# Mutating a minibinder against an archaeal DJ-1/PfpI domain

The target is a DJ-1/PfpI domain-containing protein from Archaea.

Target sequence: MRMLIFLPPVDFREESLSTLKLFFDRWGIGYSTTSYTKSECRGKHGASVKPDVHTANVDVHDYDGIVFLDGDGVDTSRLYEFRPLLDLAMVFDNAGKQIWAIGNAVKIVARANIIKGKELSMPKNEETLRLVRLFHGEPSPSSYKISGNLVTISSGPAIESSIDSILSDLNIK

Starting binder: SSEDIFEYQMAVLIRASRLKKRVEKADGEKREEAIELLERIRRKLQNGTDDEEEYEELFEEAEEVIQ

Computed backbone of the complex, before any changes:
Amino acid sequence: MRMLIFLPPVDFREESLSTLKLFFDRWGIGYSTTSYTKSECRGKHGASVKPDVHTANVDVHDYDGIVFLDGDGVDTSRLYEFRPLLDLAMVFDNAGKQIWAIGNAVKIVARANIIKGKELSMPKNEETLRLVRLFHGEPSPSSYKISGNLVTISSGPAIESSIDSILSDLNIK
Amino acid sequence: SSEDIFEYQMAVLIRASRLKKRVEKADGEKREEAIELLERIRRKLQNGTDDEEEYEELFEEAEEVIQ
Repeated sequence: MRMLIFLPPVDFREESLSTLKLFFDRWGIGYSTTSYTKSECRGKHGASVKPDVHTANVDVHDYDGIVFLDGDGVDTSRLYEFRPLLDLAMVFDNAGKQIWAIGNAVKIVARANIIKGKELSMPKNEETLRLVRLFHGEPSPSSYKISGNLVTISSGPAIESSIDSILSDLNIK
Repeated sequence: SSEDIFEYQMAVLIRASRLKKRVEKADGEKREEAIELLERIRRKLQNGTDDEEEYEELFEEAEEVIQ
């Protein structure tokens, strides 16, 4: 199993990335990082991460799914309004791949119009609720939700308490 | 290349988002004019426009309005 992790170019949540890497390593899940820069993504607290692949060069067939990582940069850069990123989400969904959205990154999958009729976990705020309802998603109060190929985790801090259950429910050995 | 185009368009998105925060603090009349210019930038991004001159002209006009 191999996952692609999309990093906001600026202000991604470093702790979310570290936690994903830790648990993916423990479960034997391979991963690559991607973003719209060949230089470095900058985390909120100054971390510097060069993406393994520029997002323009992503081949969906190389991966079993994509994770849209959370962070202030999703909101401050309004990544959920960037058409190429929304198209990327649609390409993974059309190929039947896993789609993971963490915290405020749920707005990306909502605007990509791939949440209709699906229950999803999300941050509890009016902007996110409005967007999820606008795109016909169904908010859940749980810390995570699996709806077919869509996996949502309510926030970055919720990754650590949710990811073992998620991977177990997906039958990852 | 597609890398160069998308990287530039992402930079446009980030710049427009930063400018929007400044616009929200501007005078009512200046704010409305700048909002229109930012909306034109957003529409060009949605349509996949990659013409750097078009974006720079709109940004320069918007910056001038809110100075």

All structures and outcomes here are computed predictions about the binding interface, not measurements.

## I14T and K20D

The starting binder is the first baseline. Its Ile14 grazes the target's Ser77, and its Lys20 sits near the like-charged target Arg78. Does the I14T/K20D variant lose or gain predicted affinity?

Prediction: It loses affinity, so the baseline stays. Neither new residue makes a lasting target contact, and binder Leu13 loses touch with target Leu79. Aspartate could in principle pair with Arg78, but no salt bridge appears.

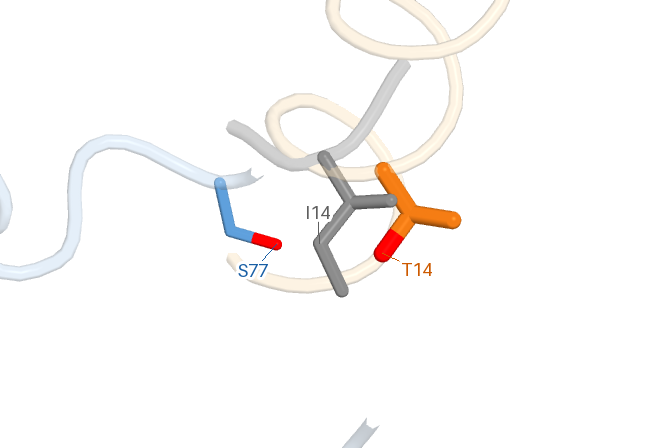
I14T near target Ser77, with the old side chain gray, the new one orange and the target blue. These views use one predicted model apiece and draw its polar contacts as dashes; some don't hold up in repeat predictions, and the text doesn't count them.

## L13F and S17Y

Binder Leu13 lies against the target's Ser77, Leu79 and Phe82, and binder Ser17 also meets Ser77. Do L13F and S17Y make a better binder in the model?

Prediction: No, a far worse one. The variant cannot be placed reliably on the target. Two aromatic rings a helical turn apart may crowd this loop.

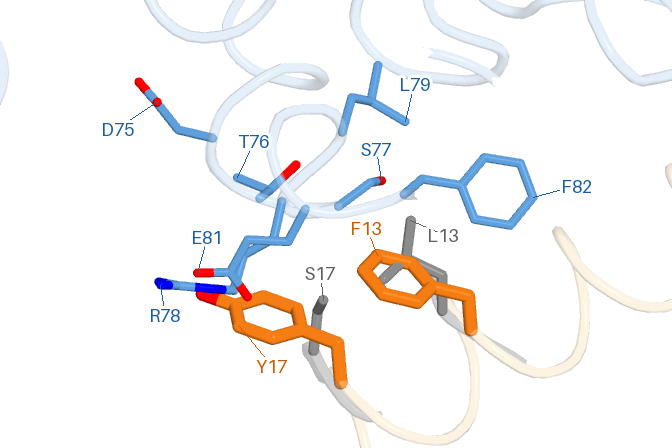
L13F and S17Y beside the target loop around Ser77, Leu79 and Phe82.

## E7N and K20S

Binder Glu7 rests against target Thr37 and hydrogen-bonds to it, while binder Lys20 is near target Arg78. Is the E7N/K20S variant expected to hold the target more tightly?

Prediction: Seemingly not; its grip loosens. Asn7 shifts to the target's Lys38 and His54, hydrogen-bonding to the histidine, and Ser20 has no stable partner. Losing the Thr37 bond may be the cost, though the two mutations cannot be separated.

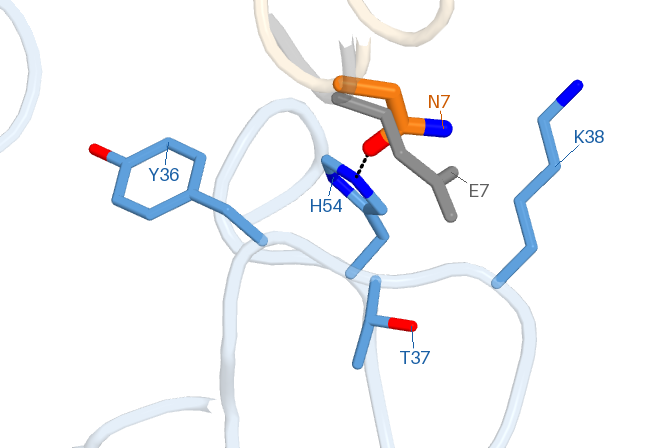
E7N with target Tyr36, Thr37, Lys38 and His54.

## E3Y

Binder Glu3 touches the target's Lys38, His54 and Asn57, with a hydrogen bond to Asn57. Does E3Y give a better or a worse predicted binder?

Prediction: A much worse binder. No dependable binding arrangement emerges. Tyrosine is bulkier and uncharged, and probably cannot replace a carboxylate among these polar neighbours.

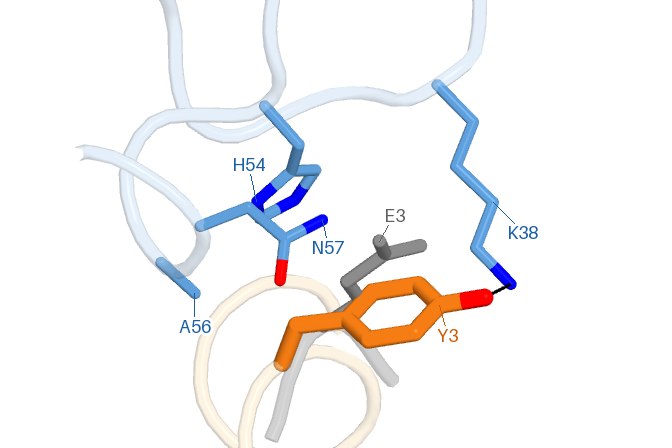
E3Y with target Lys38, His54, Ala56 and Asn57.

## L13F

This variant changes only binder Leu13, the neighbour of the target's Ser77, Leu79 and Phe82. What is the computed consequence of L13F for binding?

Prediction: Greatly reduced binding. The model again cannot settle on a complex, so L13F is damaging even without S17Y. Both residues are hydrophobic, which points to the ring's size and rigidity as the likely problem.

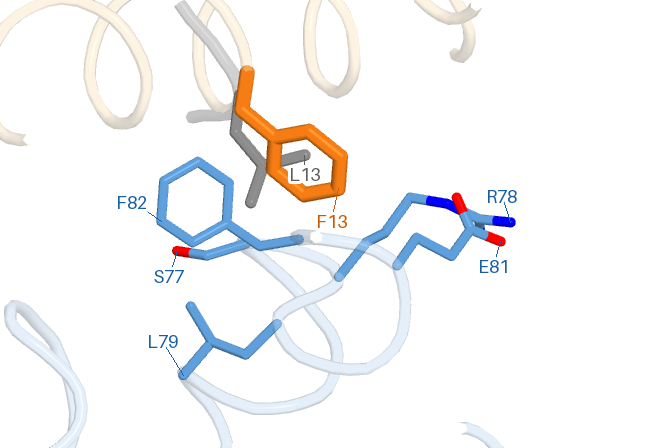
L13F facing target Ser77, Leu79 and Phe82.

## Q46W

Gln46, on the binder's second helix, only brushes target Arg83. Is Q46W predicted to enhance affinity, reduce it or be neutral?

Prediction: Strongly affinity-enhancing, and this variant becomes the baseline. Trp46 lies against the target's Arg83 and Leu86, and its backbone hydrogen-bonds to Arg83. The broad indole ring probably buries surface on this target helix that glutamine leaves uncovered.

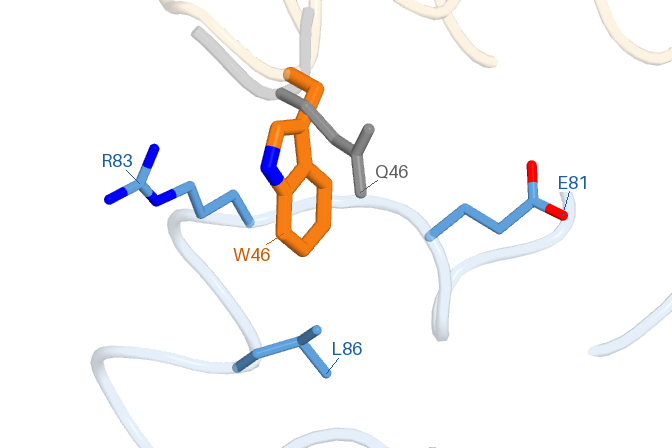
Q46W with target Glu81, Arg83 and Leu86.

## I14V

In the new baseline, binder Ile14 lightly touches the target's Pro9 and Ser77. Does the I14V variant lose or gain predicted affinity?

Prediction: It loses a great deal, and the baseline stays. Val14 keeps only the faint Ser77 contact. The shorter side chain may no longer reach Pro9, but such light contacts do not explain so large a loss.

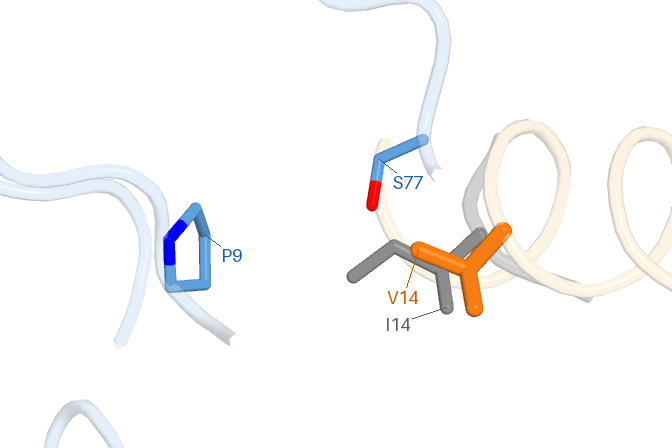
I14V with target Pro9 and Ser77.

## S2R and S17G

Binder Ser2 grazes target Ala56. Binder Ser17 meets the target's Ser77 and Arg78 and hydrogen-bonds to the Ser77 backbone. Do S2R and S17G make a better binder in the model?

Prediction: Yes, they do, and both enter the baseline. Arg2 hydrogen-bonds to the backbone of target Ala56, while Gly17 merely skims target Thr76. The binder's Leu13, Ile14 and Arg42 gain contact with the target's Ser77, Val10 and Arg78, respectively, and binder Lys20 no longer sits close to Arg78. Glycine may let the helix settle more snugly, but either mutation could be responsible.

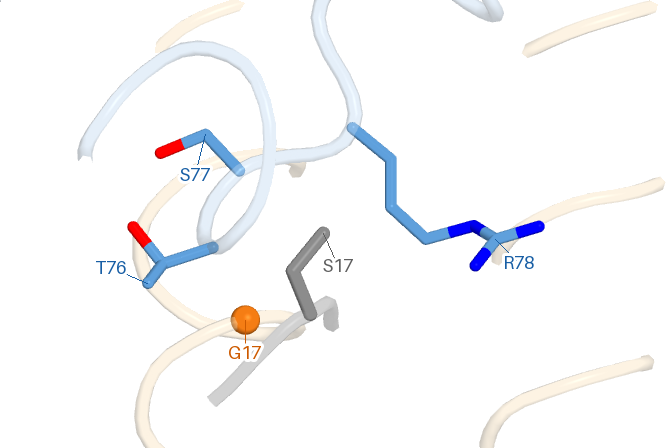
S17G with target Thr76, Ser77 and Arg78.

## E7L and M10R

Binder Glu7 now hydrogen-bonds to target Thr37 and the backbone of target Lys38. Binder Met10 nestles among the target's Pro9, Tyr36, Leu79 and Phe82. Is the E7L/M10R variant expected to hold on more tightly?

Prediction: Seemingly not; its grip loosens sharply. No trustworthy complex is found. Leucine cannot make glutamate's hydrogen bonds, and arginine brings charge to a hydrophobic patch; either could account for the loss.

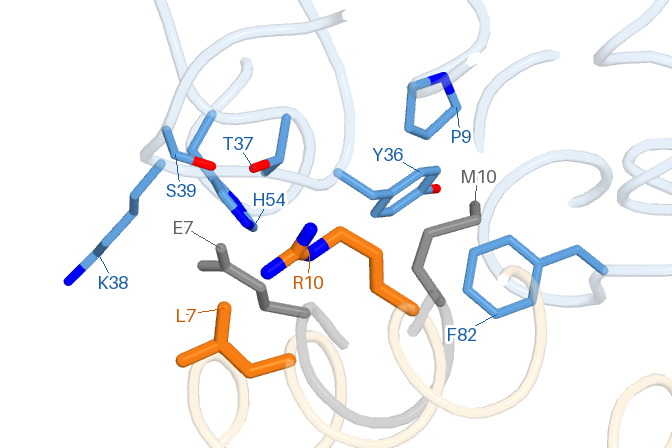
E7L and M10R with target residues including Pro9, Tyr36, Thr37, Lys38 and Phe82.

## E7F and W46Y

Binder Glu7 bonds to the target's Thr37 and Lys38, while binder Trp46 spreads over the target's Glu81, Arg83, Leu86 and Arg111. Do E7F and W46Y give a better or a worse predicted binder?

Prediction: A far worse binder. Its position on the target is too uncertain to read contacts from. Phenylalanine has no polar tip and tyrosine is smaller than tryptophan, so both sites may suffer.

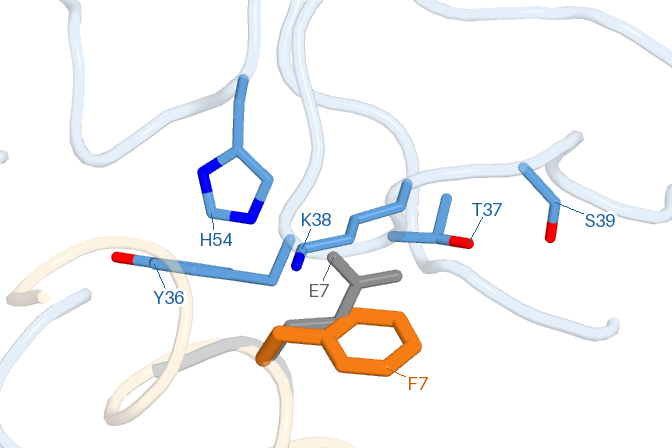
E7F with target Tyr36, Thr37, Lys38, Ser39 and His54.

## E3H and D4K

Binder Glu3 lies against the target's Lys38 and His54 and hydrogen-bonds to target Asn57. Binder Asp4 forms a salt bridge with Lys38. What is the computed consequence of E3H and D4K?

Prediction: Greatly reduced binding. His3 only skims the target's His54, Ala56 and Asn57, and Lys4 finds no lasting partner. Hydrogen bonds from binder Arg2 to target Ala56 and from binder Glu7 to target Thr37 also vanish. Removing both acids beside the positive Lys38 probably unseats this end of the helix.

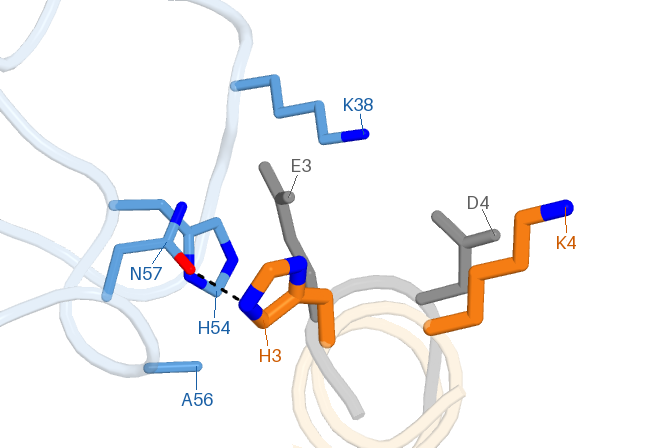
E3H and D4K with target Lys38, His54, Ala56 and Asn57.

## E3Y with Arg2, Gly17 and Trp46 present

Binder Glu3 still touches the target's Lys38 and His54 and bonds to target Asn57. On this baseline, is E3Y predicted to enhance affinity, reduce it or be neutral?

Prediction: Strongly affinity-reducing. Tyr3 contacts the target's Lys38, His54, Ala56 and Asn57, but the Asn57 hydrogen bond is gone, as is the one from binder Glu7 to target Thr37. Broader contact apparently cannot make up for the lost polar interactions.

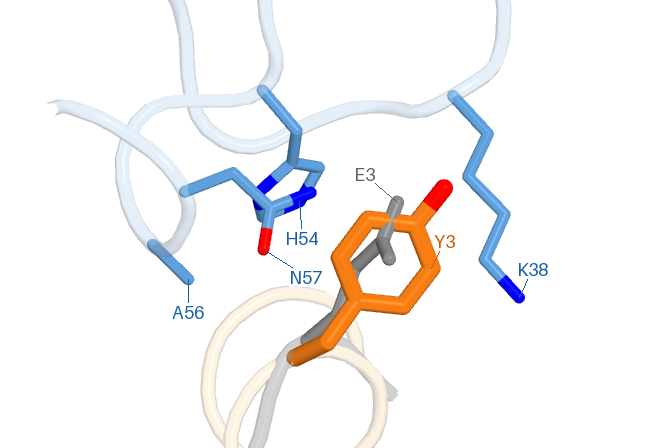
E3Y among target Lys38, His54, Ala56 and Asn57.

## R2K

Binder Arg2 hydrogen-bonds to the backbone of target Ala56. Does the R2K variant lose or gain predicted affinity?

Prediction: Neither gain nor loss, so Arg2 stays. Lys2 keeps the positive charge but only brushes Ala56, suggesting that the hydrogen bond contributes little.

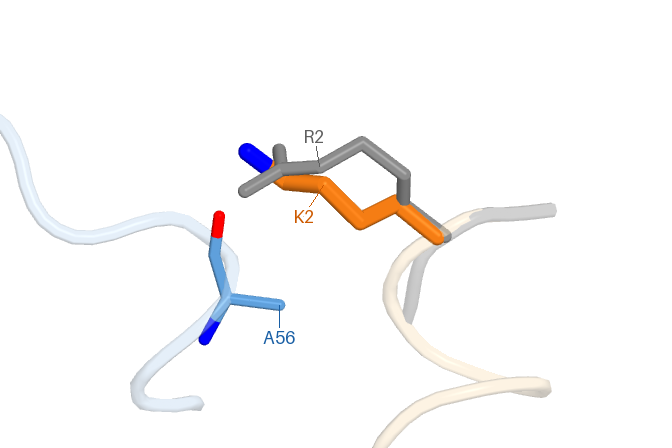
R2K beside target Ala56.

## E7M, L13A, I14L and R42Y

Binder Glu7 bonds to the target's Thr37 and Lys38, and binder Leu13 meets the target's Ser77, Leu79 and Phe82. Binder Ile14 covers the target's Pro9 and Val10, and binder Arg42 lies against the like-charged target Arg78. Do E7M, L13A, I14L and R42Y make a better binder in the model?

Prediction: No, a much worse one. Met7 touches Lys38 without hydrogen bonds, and Ala13 only grazes Ser77. Leu14 and Tyr42 keep their predecessors' neighbours. Binder Glu3 gains contact with target Ala56, and salt bridges appear from binder Lys21 to target Asp11 and from binder Glu39 to target Arg78. The losses at positions 7 and 13 plausibly outweigh these additions.

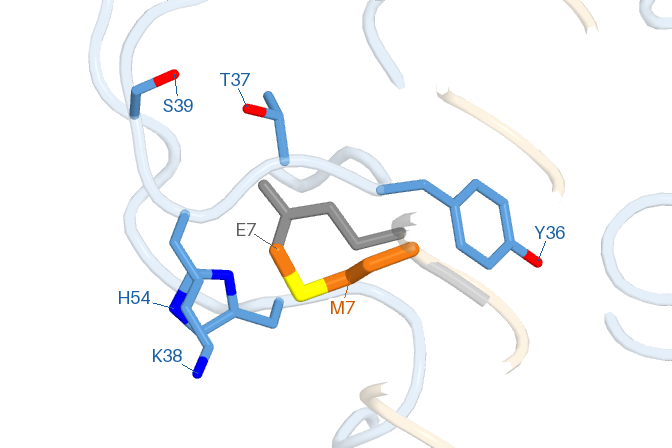
E7M with target Tyr36, Thr37, Lys38, Ser39 and His54.

## F6E, L13M, A34G and V65A

Binder Phe6 touches the target's Tyr36, Ala56 and Pro84, and binder Leu13 the target's Ser77, Leu79 and Phe82. The binder's Ala34 and Val65 make no lasting target contact. Is the variant with F6E, L13M, A34G and V65A expected to hold on more tightly?

Prediction: Seemingly yes, and all four mutations join the baseline. Glu6 keeps Tyr36 and Pro84, Met13 meets target Arg78 and Phe82, and Gly34 and Ala65 remain outside the interface. Flexible methionine may follow the loop in a way phenylalanine cannot, but the contacts do not clearly explain the gain, and no single mutation can be credited.

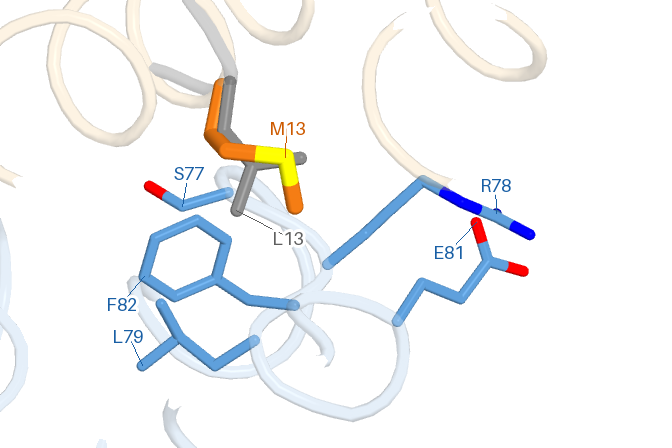
L13M beside target Ser77, Arg78, Leu79, Glu81 and Phe82.

## R2L, E3I, M10L and K21L

The binder's Arg2 and Lys21 skim the target's Ala56 and Thr76, respectively. Binder Glu3 bonds to target Asn57, and binder Met10 sits among the target's Pro9, Tyr36, Leu79 and Phe82. Do R2L, E3I, M10L and K21L give a better or a worse predicted binder?

Prediction: A far worse binder. The model finds no convincing way to seat it. Losing Glu3 is a likely cause, given the E3Y results, though branched leucine may also fit Met10's site poorly.

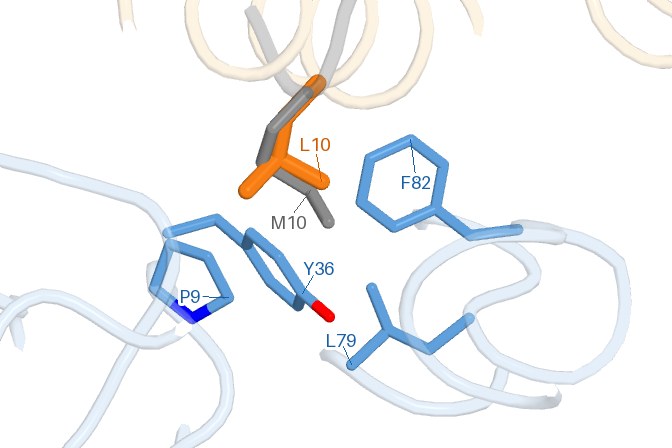
M10L with target Pro9, Tyr36, Leu79 and Phe82.

## K20Q

Binder Lys20 makes no stable target contact in this baseline. What is the computed consequence of K20Q?

Prediction: Essentially unaltered binding, so Lys20 stays. Gln20 brushes target Arg78, and binder Met13 gains contact with target Glu81. Position 20 seems too peripheral here for its charge to matter much.

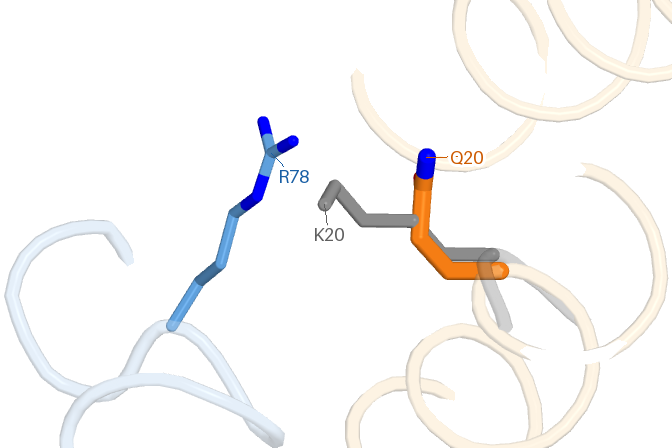
K20Q near target Arg78.

## The final design

The best design carries S2R, F6E, L13M, S17G, A34G, Q46W and V65A. It is predicted to bind far better than the start, and its interface is modelled with confidence.

Final binder: SREDIEEYQMAVMIRAGRLKKRVEKADGEKREEGIELLERIRRKLWNGTDDEEEYEELFEEAEEAIQ

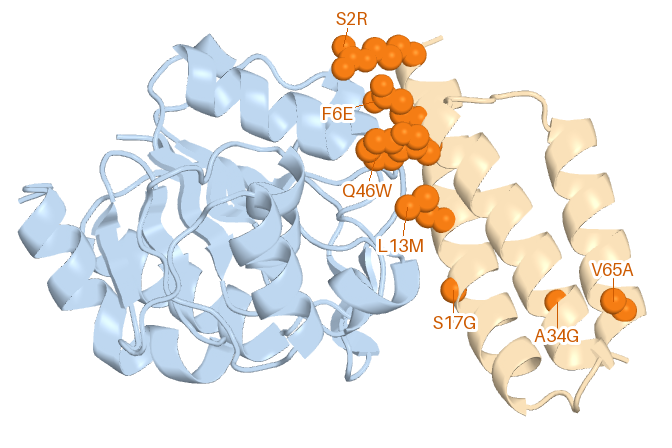
The final complex, with the target pale blue, the binder pale orange and side chains that differ from the start as orange spheres.

## What this target wants

The predictions favor acidic residues early in the binder's first helix: Glu3 bonding to target Asn57, Asp4 pairing with target Lys38, and Glu7 bonding to target Thr37 and the Lys38 backbone. Every variant that replaces one of them fares worse, although only position 3 is tested alone.

Further along, they favor nonpolar side chains of the right shape. Binder Met10 occupies the patch formed by the target's Pro9, Tyr36, Leu79 and Phe82. Leucine or methionine at binder position 13 meets target Phe82, and binder Ile14 covers the target's Pro9 and Val10. On the second helix, tryptophan at position 46, against the target's Arg83 and Leu86, gives the clearest predicted gain.

Binder positions 2 and 20 tolerate lysine and glutamine, respectively, while Glu6 and Gly17 are supported only in combination with other mutations. The predictions argue against tyrosine at binder position 3, phenylalanine at 13, valine at 14, and trading the first helix's hydrogen bonds for hydrophobic bulk.